The starting design is a 93-residue minibinder modelled against the protein component of bacterial ribonuclease P. Its first strand pairs with a target strand, and the face of its sheet lies against a target helix.

Target sequence: MRLPRERRIRASADFQRLRSQGSRLDCGPFLLNIGPAEVGAEVEPARFAVVVAKKAIPLAVNRNRAKRLARELFQTDPEALPAGWEVVLIARPSLLRKPLKDLRRIYAVAVAGALAKASKQAE

Starting design: QEVRGKVVLDKNDNPYLVIVEGDKVRVYDQKDDDVPIPPGALEFENSGKEVVLLFSGSEEEVKEQAKKYLGKSLANKIINAIEELYEEIKEDQ

Computed backbone of the complex, before any changes:
């Protein structure tokens, strides 16, 4: 099962914007870039992308497996991200070696903590 | 200000998120972990998930809090994560 087309990030410009302006979280088995989209996108559902570089994961079958695992992680709590936000997951080789249960816990605390920090800054 | 973070795992593979923004450090945990909640910890709810802000402050303050309230192994992992995050920020500048 894949995320709907409108929830996938497509443009390389969006990837570069997230890298320079968002939160960058090293989760171990993967990196997350999390941040708000450009202004005009606030009314759209959160978007998700996975990056699996050939240099990091040379075999295509393993890259496809990493993409599938990343999409499983995005489905852990897709409502956690506010509308207009984007997440890019960058897979590392160790993603393939950690149980999905543990990956989900890591993903959940990373996303929740990043968002909790944002809400507390308003005080 | 760019936010950077790192997840560390305790001996039972429970995850903790360490976040750095400028000179501020924050450490988050999920509510149901066995780690004692120190004074001043805050609880958040995020679409049915709860996290606890265990520590917040400067680099030195959070390192001291981790040493004081956590087991030695986890405290060292958090301290190392803080140092790695600041080193990464310096290298990118």
């Amino acid at each position: 099962m894949r995320l709907p087309r409108e929830r996938r990030i497509r443009a390389s410009a969006d990837f570069q914007r997230l890298r320079s302006q968002g939160s960058r979280l090293d989760c171990g088995p993967f990196l997350l870039n999390i941040g708000p989209a450009e202004v005009g996108a606030e009314v759209e559902p959160a978007r998700f992308a996975v990056v699996v570089a050939k240099k990091a994961i040379p075999l295509a079958v393993n890259r496809n497996r990493a993409k599938r695992l990343a999409r499983e992680l995005f489905q852990t709590d897709p409502e956690a991200l506010p509308a207009g936000w984007e997440v890019v997951l960058i897979a590392r080789p160790s993603l393939l070696r950690k149980p999905l249960k543990d990956l989900r816990r890591i993903y959940a605390v990373a996303v929740a903590g990043a968002l909790a920090k944002a809400s507390k800054q308003a005080e | 200000q760019e936010v950077r973070g790192k997840v560390v795992l305790d001996k039972n593979d429970n995850p903790y998120l360490v976040i750095v923004e400028g000179d501020k450090v924050r450490v988050y945990d999920q509510k149901d972990d066995d780690v004692p909640i120190p004074p001043g910890a805050l609880e958040f709810e995020n679409s049915g998930k709860e996290v606890v802000l265990l520590f917040s402050g400067s680099e030195e303050e959070v390192k001291e809090q981790a040493k004081k309230y956590l087991g030695k192994s986890l405290a060292n992992k958090i301290i190392n994560a803080i140092e790695e995050l600041y080193e990464e920020i310096k290298e990118d500048q």

All structures and outcomes here are computed, and none has been checked by experiment. Each round mutates one binder residue in the working design, the best variant so far.

## Round 1: Gly5 to Ser

Q: Gly5, in strand 1, forms backbone hydrogen bonds with target Arg24 and Asp26. What does serine do here?

A: It scores below the working design, and no reliable binding pose is predicted. Even a small side chain may crowd the paired strands.

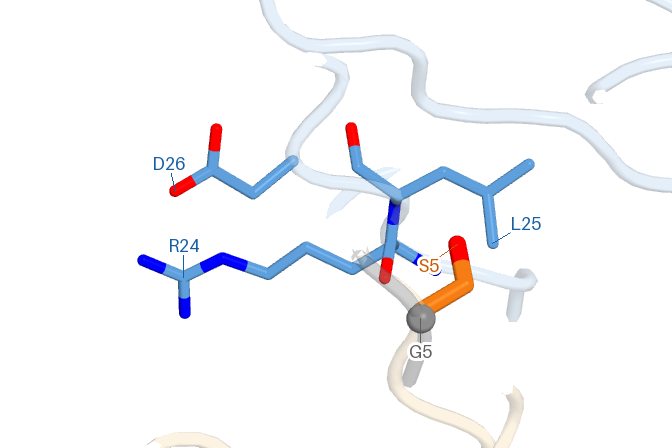
Gly5 to Ser on the earlier pose, with the old residue gray, the new orange, and target Arg24, Leu25 and Asp26 blue. Dashes in these pictures mark polar contacts in a single prediction; the description keeps to bonds found in a majority of the models.

## Round 2: Leu17 to Phe

Q: Leu17, in strand 2, rests against target Ala110 and Gly113. How does phenylalanine compare?

A: The variant scores below the working design and cannot be placed with confidence. These small target residues let the helix lie close, probably leaving too little room for a ring.

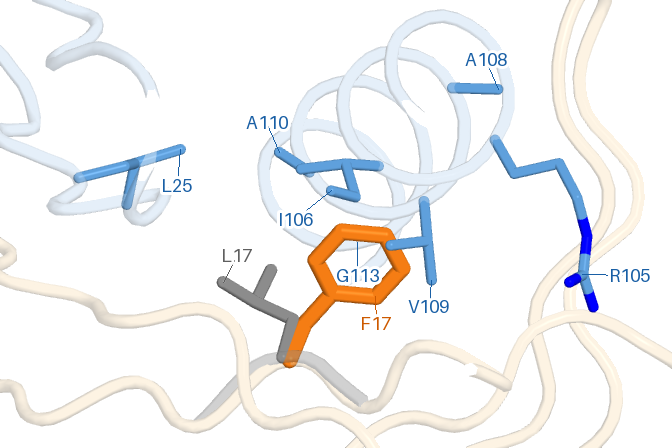
Leu17 to Phe on the earlier pose, near target Leu25, Ala110 and Gly113.

## Round 3: Ser56 to Ile

Q: Ser56, in strand 5, has no consistent contact with the target. What happens with isoleucine?

A: It scores far above the working design and is carried forward. Ile56 only grazes target Glu123, while binder Ile19 and Arg26 now neighbor target Lys117, the first packing against it and the second bringing a like charge close. Isoleucine favors strands, so it may act by steadying the sheet.

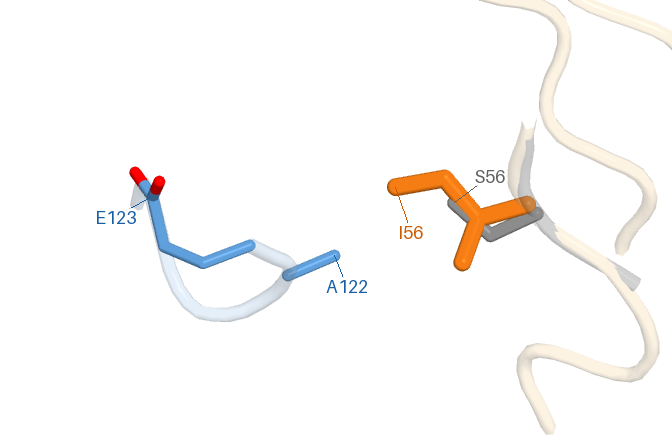
Ser56 to Ile, beside target Ala122 and Glu123.

## Round 4: Ile56 to Phe

Q: Ile56 just brushes target Glu123. Does phenylalanine change anything?

A: The two score about level, so isoleucine stays. The ring likewise skims Glu123, and binder Leu17 gains contact with target Leu25. Either hydrophobic, strand-favoring residue seems to serve.

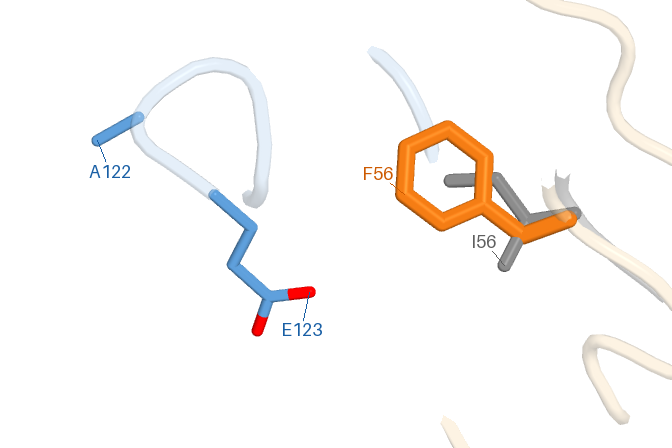
Ile56 to Phe, beside target Ala122 and Glu123.

## Round 5: Asn46 to Trp

Q: Asn46, in strand 4, lightly touches target Leu115. How does tryptophan fare?

A: It scores below the working design, despite packing against target Ala80, Val111, Ala112 and Leu115. The contacts do not explain the drop.

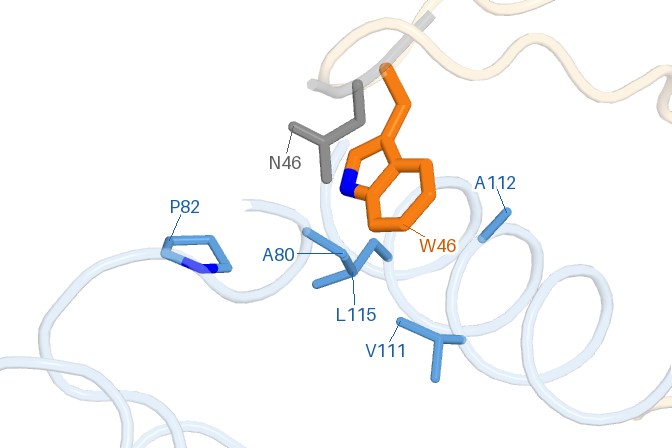
Asn46 to Trp, with target Ala80, Val111, Ala112 and Leu115.

## Round 6: Pro15 to Phe

Q: Pro15, in strand 2, sits against target Arg105, Ile106 and Val109. What follows from phenylalanine?

A: The mutation scores far below the working design, leaving the pose uncertain. Compact proline probably fits the helix surface and restrains the binder's backbone in a way phenylalanine cannot.

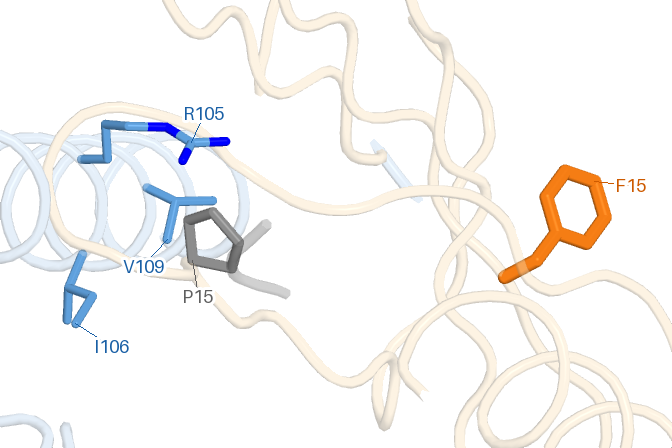
Pro15 to Phe on the earlier pose, with target Arg105, Ile106 and Val109.

## Round 7: Phe44 to Thr

Q: Phe44, in strand 4, leans on target Gln121. What does the smaller threonine do?

A: It scores about even with the working design, which keeps phenylalanine. Thr44 makes no lasting target contact, suggesting that touching Gln121 alone contributes little.

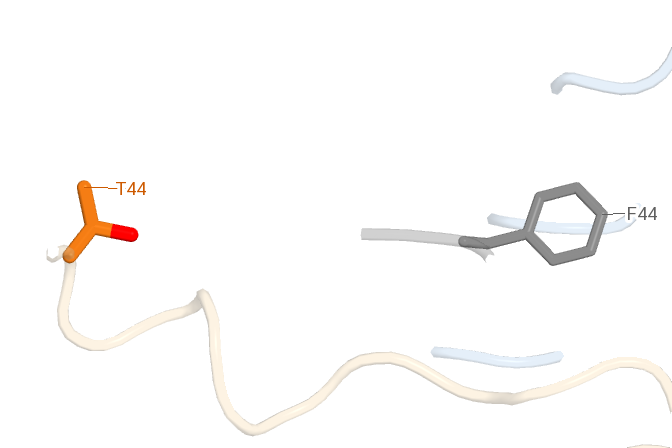
Phe44 to Thr, with the old binder laid onto the new pose and no target residue close enough to draw.

## Round 8: Glu21 to Gln

Q: Glu21, in strand 2, packs against target Lys117 and forms a salt bridge with it. What if glutamine removes the charge?

A: The result is essentially unchanged, and glutamate stays. Gln21 hydrogen-bonds to Lys117, which may make up for the lost salt bridge.

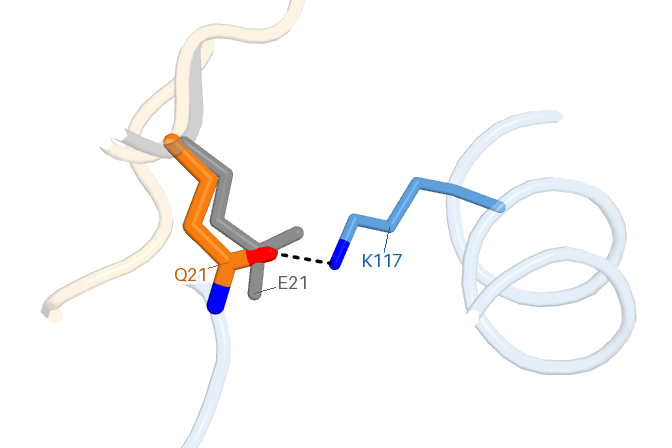
Glu21 to Gln, beside target Lys117.

## Round 9: Gly5 to Tyr

Q: Gly5 pairs through its backbone with target Arg24 and Asp26. How does tyrosine do in its place?

A: It scores far below the working design, with no dependable pose. The drop is steeper than for serine, as expected if bulk pushes the paired strands apart.

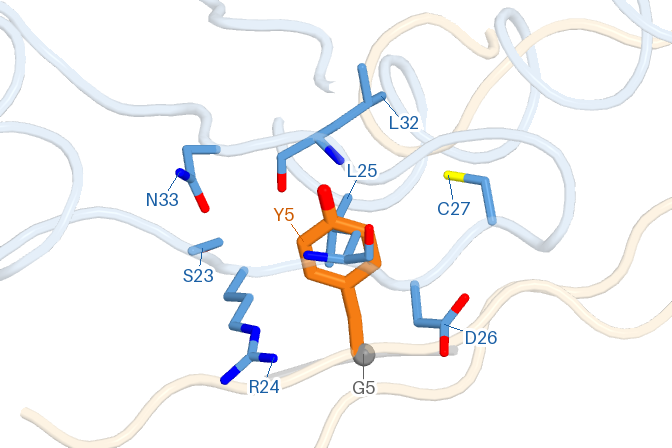
Gly5 to Tyr on the earlier pose, near target Arg24, Leu25, Asp26 and Leu32.

## Round 10: Leu42 to Lys

Q: Leu42, in strand 4, scarcely reaches target Ala122. What comes of lysine?

A: Lysine scores above leucine and joins the working design. It rests more fully on Ala122, perhaps because its long carbon chain can pack while its charged tip stays in water.

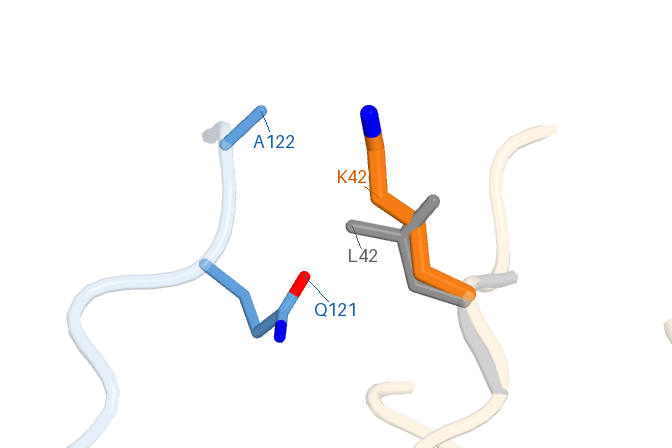
Leu42 to Lys, with target Gln121 and Ala122.

## Round 11: Val51 to Tyr

Q: Val51, in strand 5, contacts target Ala112. What is the effect of tyrosine?

A: This variant scores far above the working design and replaces it. Tyr51 spans target Val109 and Ala112. Binder Val3, Leu17 and Phe44 gain contacts with target Lys117, Leu25 and Ala112, respectively, and binder Arg26 no longer holds its like charge close to Lys117. The ring likely fills space over the helix and helps seat the whole sheet.

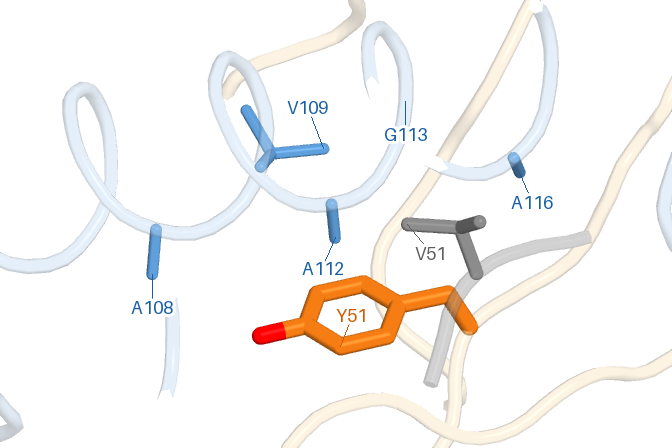
Val51 to Tyr, with target Ala108, Val109 and Ala112.

## Round 12: Arg4 to Glu

Q: Arg4, in strand 1, lies near another positive charge, target Arg24. What does reversing its charge with glutamate do?

A: It scores on a par with the working design, so arginine remains. Glu4 hydrogen-bonds to target Ser23, pairs with Arg24's backbone and forms a salt bridge with target Lys117, while binder Gln1 reaches target Arg19 and Gly22. However, binder Val3 loses its contacts with Ser23, Arg24 and Lys117, so gains and losses may cancel.

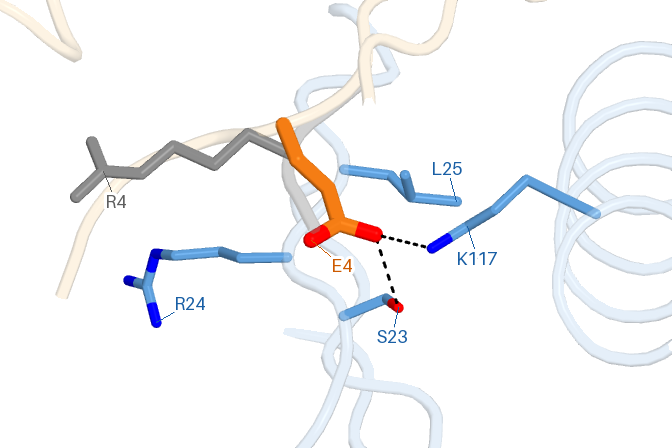
Arg4 to Glu, with target Ser23, Arg24, Leu25 and Lys117.

## Round 13: Phe44 to Ile

Q: Phe44 now touches target Ala112, Ala116, Gln121 and Ala122. How does isoleucine compare?

A: It scores far below the working design. Ile44 retains only Gln121. Although binder Tyr51 adds target Ala108, binder Leu17 and Arg26 lose packing, and binder Tyr28 loses a hydrogen bond. The ring at position 44 probably matters more now that it covers more of the target than when threonine was tolerated.

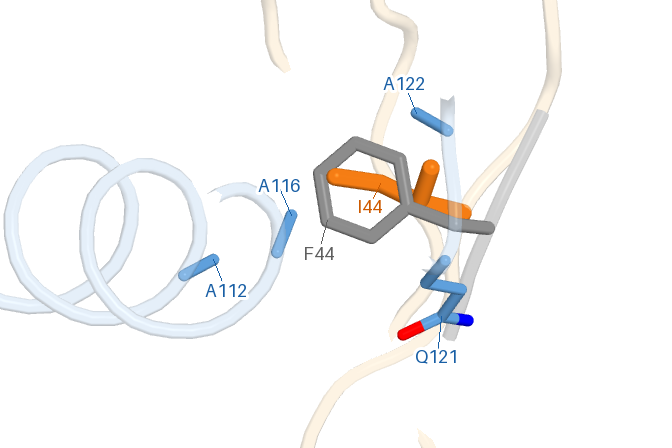
Phe44 to Ile, with target Ala112, Ala116, Gln121 and Ala122.

## Round 14: Tyr51 to Trp

Q: Tyr51 lies across target Val109 and Ala112. What about the larger tryptophan?

A: Tryptophan scores far below tyrosine, and the prediction settles on no clear pose. The space seems to take one ring, with valine underfilling it and a double ring overfilling it.

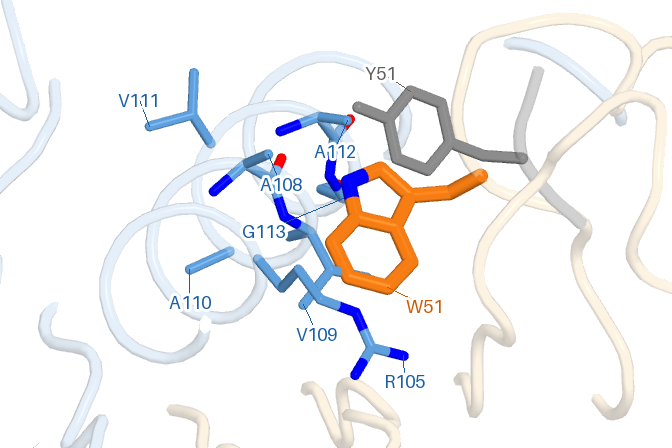
Tyr51 to Trp on the earlier pose, near target Ala108, Val109 and Ala112.

## Round 15: Tyr28 to Leu

Q: Tyr28, in strand 3, covers target Gly113 and Ala116 and hydrogen-bonds to the backbone of target Lys117. How does leucine fare?

A: The variant scores far below the working design. Leu28 has no stable target contact, the binder shifts, and its Ile19 and Arg26 lose their packing on Lys117, with Arg26 also leaving target Glu123. Tyrosine's flat ring and hydroxyl likely anchor this region.

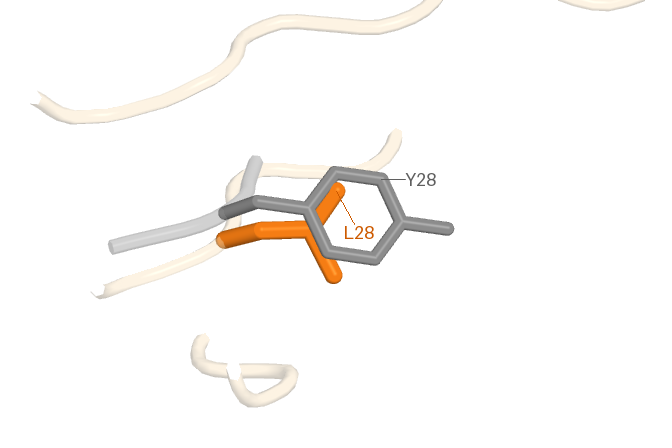
Tyr28 to Leu, with the old binder laid onto the new pose and no target residue close enough to draw.

## Round 16: Leu9 to Lys

Q: Leu9, in strand 1, packs against target Ile106. What does lysine bring?

A: It scores far below the working design and yields no trustworthy pose. Placing a charge against hydrophobic Ile106 is the likely cost.

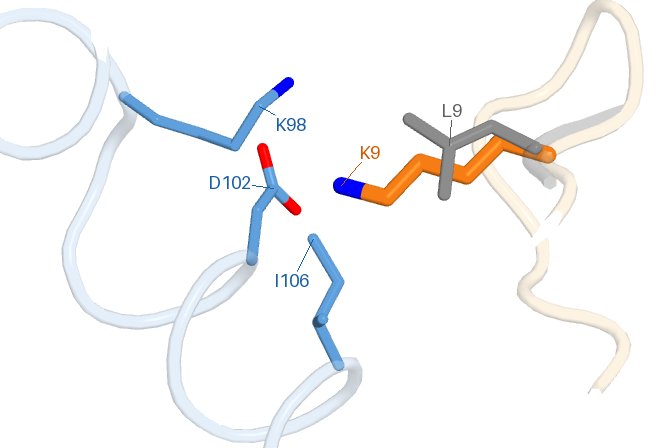
Leu9 to Lys on the earlier pose, with target Lys98, Asp102 and Ile106.

## What the predictions favor

The best design comes from round 11 and carries Ser56 to Ile, Leu42 to Lys and Val51 to Tyr. It scores far above the start, with a confidently predicted interface.

Final design: QEVRGKVVLDKNDNPYLVIVEGDKVRVYDQKDDDVPIPPGAKEFENSGKEYVLLFIGSEEEVKEQAKKYLGKSLANKIINAIEELYEEIKEDQ

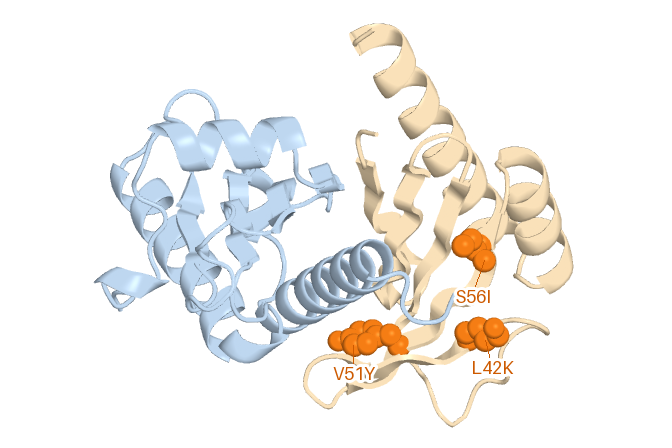
The final complex, with the target pale blue, the binder pale orange and side chains that differ from the start as orange spheres.

The predictions favor a binder that pairs the backbone of Val3, Gly5 and Val7 with target Arg24 and Asp26, keeping glycine at position 5. Along the target helix, they favor compact nonpolar side chains at binder Leu9, Pro15 and Leu17, and single aromatic rings at binder Tyr28, Phe44 and Tyr51, over the small target residues Ala112, Gly113 and Ala116.

At the rim, the preference is for a hydrophobic, strand-forming residue at binder position 56 and lysine over leucine at 42, while the charge changes tried at 4 and 21 make little difference. The predictions argue against extra bulk at 5, 15 and 17, tryptophan at 46 or 51, lysine at 9, and removing the rings at 28 or 44 once they lie against the helix.